The target is ribosomal silencing factor RsfS.

Target sequence: MSEAMKNIVETTLDDMKGVDIKVFDVSEIVKYTDWAVIVTGTSSTHLKAMANKLEINMKEQGHTVIGIEGVESGNWVLQDYGDIVVHIMTKDAREFYQLEKLFI

Starting binder sequence: SLILKIFKILEIKEPSIEDLKRAKKLLIELEKEVKENKEFQKPTRLYIILMIADILEARAKEAGVGEIDPEFEKEVKKVKKFLKELLEEKKNQ

Nothing here is measured: all structures and effects on binding are a model's predictions.

What do the binder replacements E11R, in helix 1, and Y47F, in helix 3, do to the starting design?

Result: The pair is predicted to diminish binding, so the start remains the incumbent, the best design so far. Neither design is placed reliably on the target, so contacts cannot explain the difference.

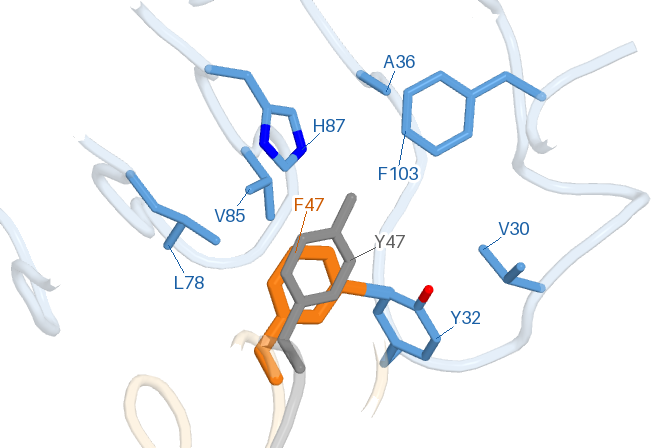
Y47F is shown with the old side chain gray, the new one orange and target residues, including V30, Y32, L78 and V85, blue. Each close-up shows one of several predicted models, with close polar atoms joined by dashes; only those that persist from model to model count as bonds in the text.

How does T44H, in helix 3, compare with the start?

Result: This mutant is inferior by the score and is dropped. With either threonine or histidine the binding geometry is uncertain, leaving the cause open.

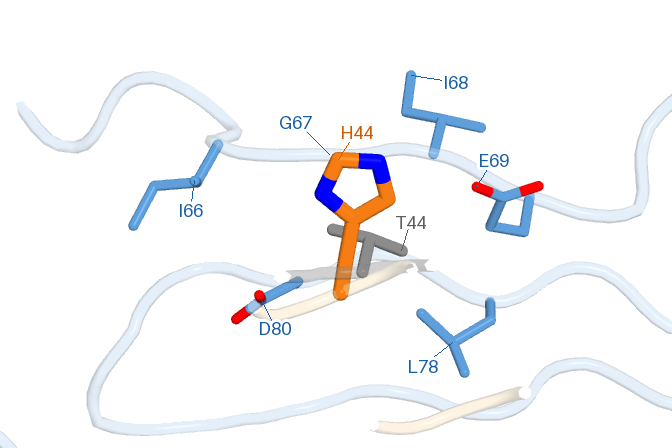
T44H is shown with target G67, E69 and D80.

What follows from L4F, in helix 1?

Result: Predicted binding is about the same, and the start stays. The larger, aromatic side chain leaves the binder's placement unresolved.

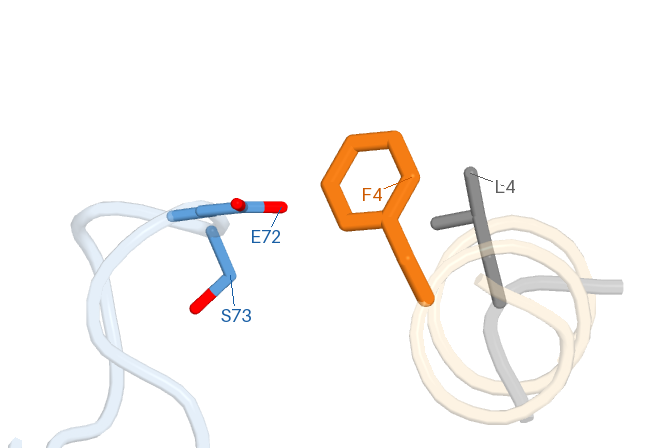
L4F appears with target E72 and S73.

How does the binder respond to F7R in helix 1 with K91S in helix 4?

Result: The mutant roughly ties with the incumbent and is not kept. Unlike the start, it has definable contacts: binder R7 hydrogen-bonds to target N75 and Y97, and binder S91 grazes target Y32. These bring no clear net gain.

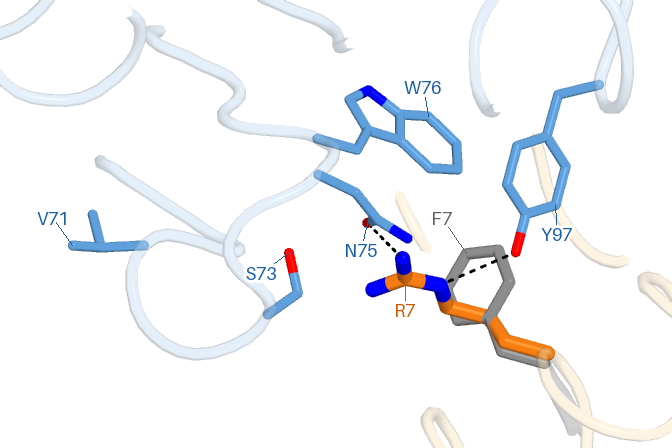
F7R is drawn with target N75, W76 and Y97.

What is the effect of R59Q, in helix 3?

Result: The score is essentially unchanged, and the start remains the incumbent. Trading charged arginine for neutral glutamine leaves the binder without a dependable position on the target, so there are no contacts to compare.

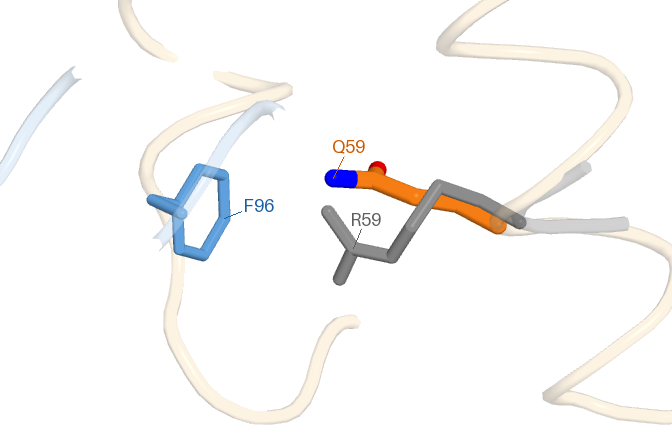
R59Q is shown with target F96.

What about F7M, in helix 1?

Result: F7M is predicted to boost binding, and this mutant becomes the incumbent. Where placement was uncertain before, binder M7 now rests against target W76 and Y97. Flexible, nonpolar methionine may suit these rings better than either rigid phenylalanine or charged arginine.

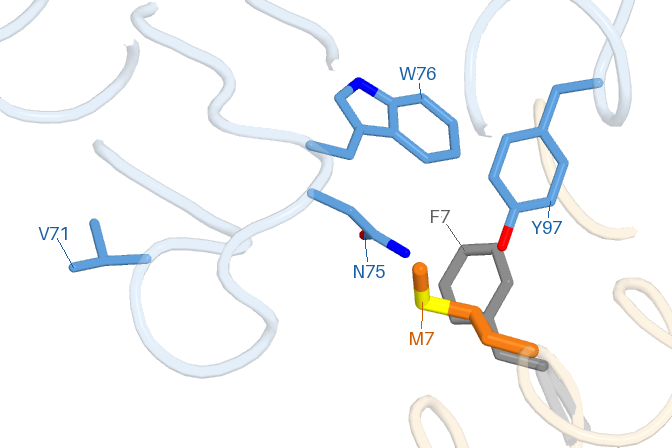
F7M is drawn with target N75, W76 and Y97.

With M7 in place, how do the helix 3 replacements T44K and R59L fare?

Result: The mutant is far inferior by the score, and neither replacement is kept. In the incumbent, binder T44 sits against target G67 and D80 and hydrogen-bonds to D80, while binder R59 only brushes target F96. The mutant can no longer be placed reliably. Lysine could in principle pair with aspartate, but it may be too long for threonine's niche. Its effect cannot be separated here from that of R59L.

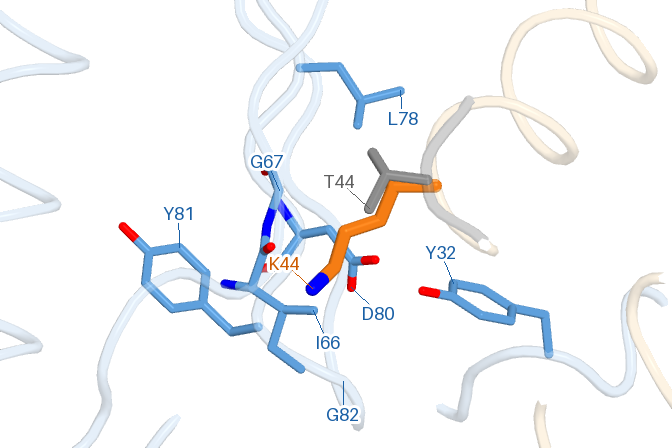
T44K, laid onto the earlier design's pose, is shown with target G67, L78 and D80.

What does D54S, also in helix 3, do?

Result: It is predicted to boost binding greatly, and the new incumbent carries F7M and D54S. Both aspartate and serine lie against target L102. A likely explanation is that a charged carboxylate is costly to shield from water beside a leucine, whereas a small, neutral serine costs less. Elsewhere, binder M51 gains contact with target W76, and binder Y47 loses its contact with target Y32.

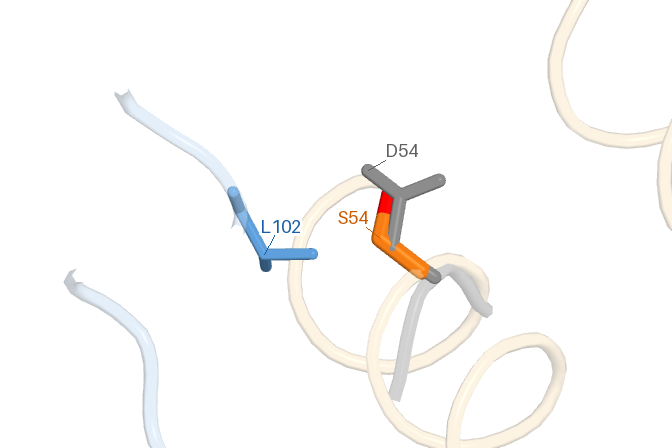
D54S appears with target L102.

How do the neighboring helix 3 replacements T44I and R45K perform?

Result: Together they are predicted to diminish binding sharply, so the incumbent stands. Binder T44 touches target G67, E69 and D80 and hydrogen-bonds to D80. Isoleucine keeps G67 and E69 and adds target I68 and L78, but has no hydroxyl and loses D80. Binder K45 retains arginine's salt bridge to target E69 without its close packing. Either loss could matter, and the added nonpolar contacts apparently do not compensate.

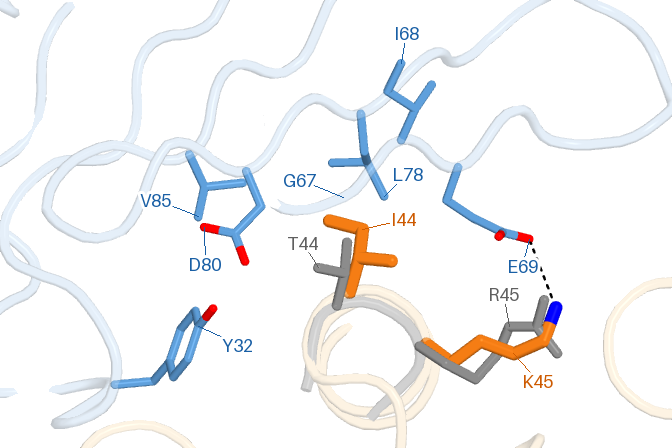
T44I and R45K are drawn with target G67, I68, E69, L78 and D80.

What happens with I12K, in a binder loop, and R45H?

Result: By the score this mutant is much inferior, and it is set aside. Binder I12 has no consistent contact with the target, whereas binder R45 packs against target E69 and forms a salt bridge with it. After the change, the binder's position is uncertain. Histidine, shorter and mostly uncharged, is probably a poor partner for glutamate, though I12K may also disturb the binder itself.

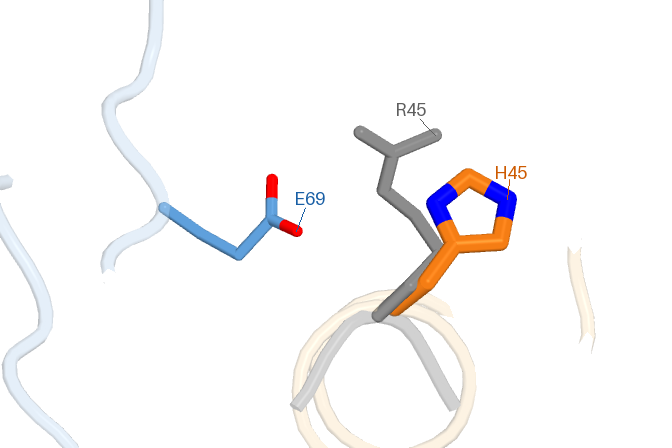
R45H, laid onto the earlier design's pose, is shown with target E69.

How does R59L behave on its own?

Result: Predicted binding falls steeply, and arginine stays. Binder R59 makes only glancing contact with target F96, leucine makes no lasting target contact, and binder M51 loses its contact with target W76. These small differences do not readily explain so large a drop.

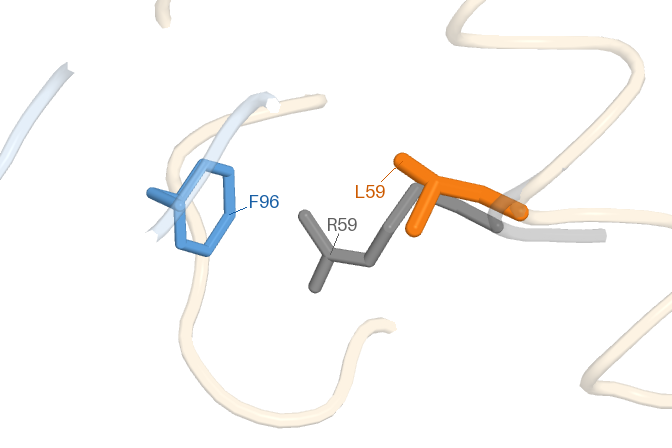
R59L is drawn with target F96.

What comes of L50I in helix 3 with L87V in helix 4?

Result: The pair is far inferior by the score and is discarded. In the incumbent, binder L50 skims target V30 and binder L87 leans on target Y32, while the mutant has no reliable placement. Both new side chains remain nonpolar, but they branch close to the backbone, which helices tend to disfavor, and valine has a shorter reach. Either replacement could be responsible.

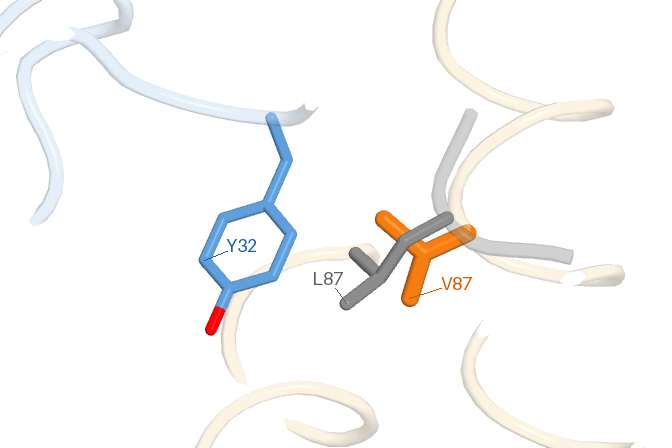
L87V appears with target Y32.

What if L4F is combined with I48F, in helix 3?

Result: This mutant is superior by the score, and both replacements join F7M and D54S in the incumbent. Binder F48 keeps isoleucine's contacts with target E69 and W76 and adds target G70. Binder position 4 goes from packing against target E72 to grazing target S73. Elsewhere, binder L10 meets target Y97, binder Y47 regains target Y32, and binder E62 forms a salt bridge with target K101. Binder M7 stops packing against target W76 and Y97, as does binder T44 against target E69. A broad ring beside W76 is a plausible source of the gain, since L4F alone makes little difference to the start, but I48F is not tested separately.

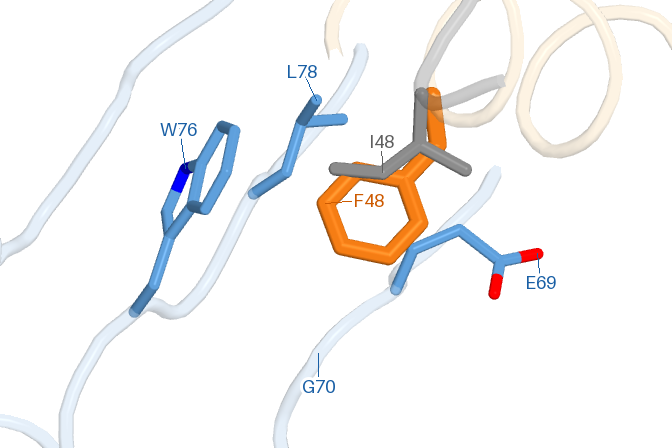
I48F is shown with target E69, G70, W76 and L78.

How does P43W, in helix 3, compare with this incumbent?

Result: P43W is predicted to diminish binding greatly, so proline stays. Tryptophan keeps proline's contact with target Y32 and reaches target D80, and binder F4 settles against target S73. However, binder Y47 loses target V30 and binder M51 loses target L99. The bulky ring may shift helix 3 away from these nonpolar partners.

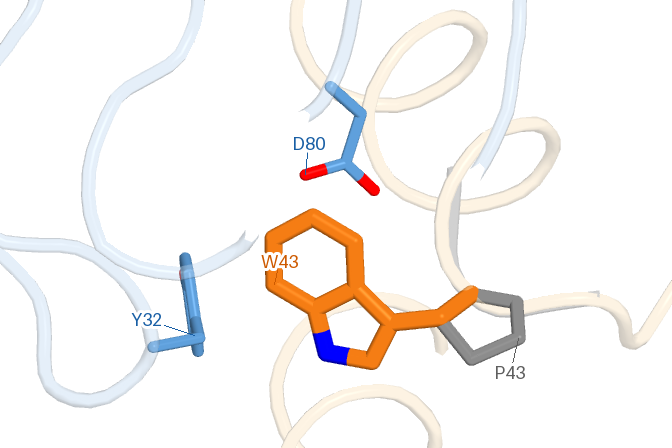
P43W is drawn with target Y32 and D80.

And P43L together with I55M, further along the same helix?

Result: The mutant is far inferior by the score and is not carried forward. Binder L43 touches target Y32 as proline does, and binder M55 keeps isoleucine's partners, target W76, Y97 and L99. Binder T44 gains a backbone hydrogen bond to target Y32, but binder M51 loses target L99 and F103. Both mutants lacking P43 lose the M51 contact with L99, which hints that proline helps seat the helix, although I55M may contribute here.

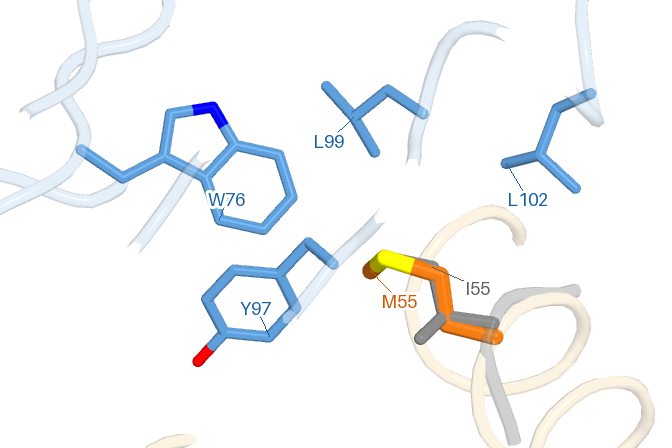
I55M appears with target W76, Y97, L99 and L102.

What does R59A do?

Result: Predicted binding holds about level, and the incumbent is retained. Alanine gives up arginine's faint contact with target F96, while binder F4 comes to rest on target S73. Since glutamine is also tolerated in the starting design, the arginine seems dispensable. The R59L penalty may therefore reflect something about leucine, or the design it is tested in, more than the loss of charge.

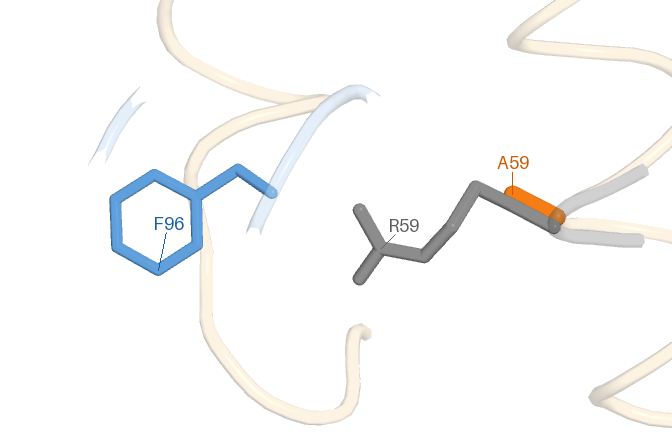
R59A is shown with target F96.

How do E11A in helix 1 and L87F in helix 4 fare together?

Result: They are predicted to diminish binding, and neither is kept. Binder A11 still touches target Y97 but cannot make glutamate's hydrogen bonds to target N75 and Y97. Binder F87 rests on target Y32, as leucine does. Binder F4 gains packing with target S73, and binder M7 with target S73 and W76. The lost hydrogen bonds may outweigh these additions, though L87F could share the responsibility.

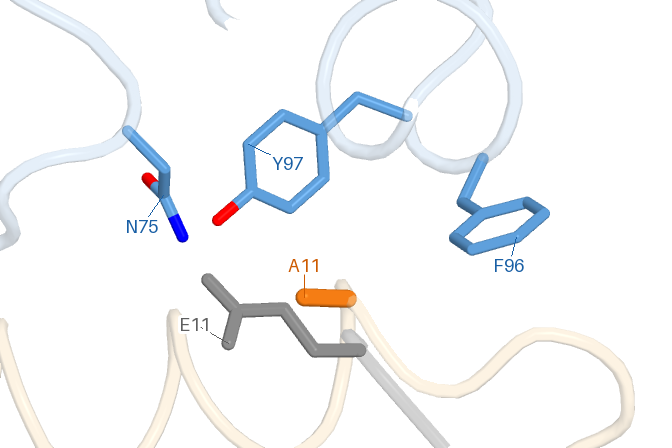
E11A is drawn with target N75, F96 and Y97.

The best design overall carries L4F, F7M, I48F and D54S. It is far superior to the start by the score, and its interface is predicted with confidence.

Final binder sequence: SLIFKIMKILEIKEPSIEDLKRAKKLLIELEKEVKENKEFQKPTRLYFILMIASILEARAKEAGVGEIDPEFEKEVKKVKKFLKELLEEKKNQ

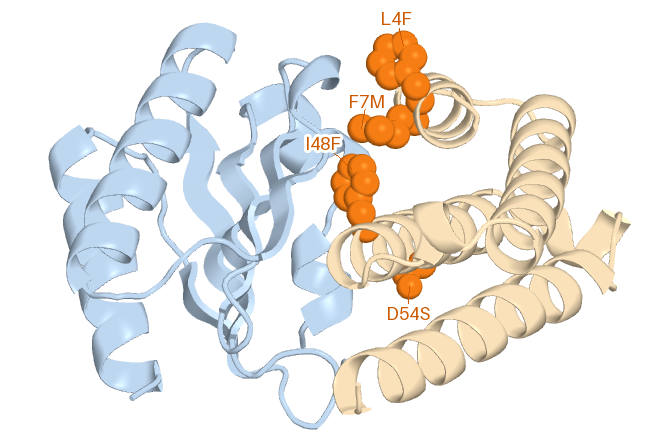
The whole final complex is shown with the target pale blue, the binder pale orange and the side chains that differ from the start as orange spheres.

The predictions favor a binder whose helix 3 lays nonpolar and aromatic side chains across the target. Binder Y47 covers target V30, Y32, L78 and V85, and binder F48 meets target E69, G70 and W76. Binder M51 lies on target L99 and F103, and binder I55 on target W76, Y97 and L99. The largest gain from one replacement comes at binder position 54, where small, neutral serine is preferred to aspartate beside target L102. Binder P43 and L87 both rest on target Y32.

Polar partners complete the modelled site: the hydroxyl of binder T44 for target D80, positive binder R45 for target E69, negative binder E62 for target K101, and binder E11 for target N75 and Y97. Target Y97 also receives packing from binder L10 and a backbone hydrogen bond from binder M7, the best of the residues tried at position 7.

The predictions argue most directly against tryptophan at binder position 43, histidine at 44, aspartate at 54 and leucine at 59. Paired replacements suggest, less certainly, leaving binder E11, R45, L50, I55 and L87 alone. Extra local contact is not favored when it comes with the loss of polar pairings or of the packing along helix 3.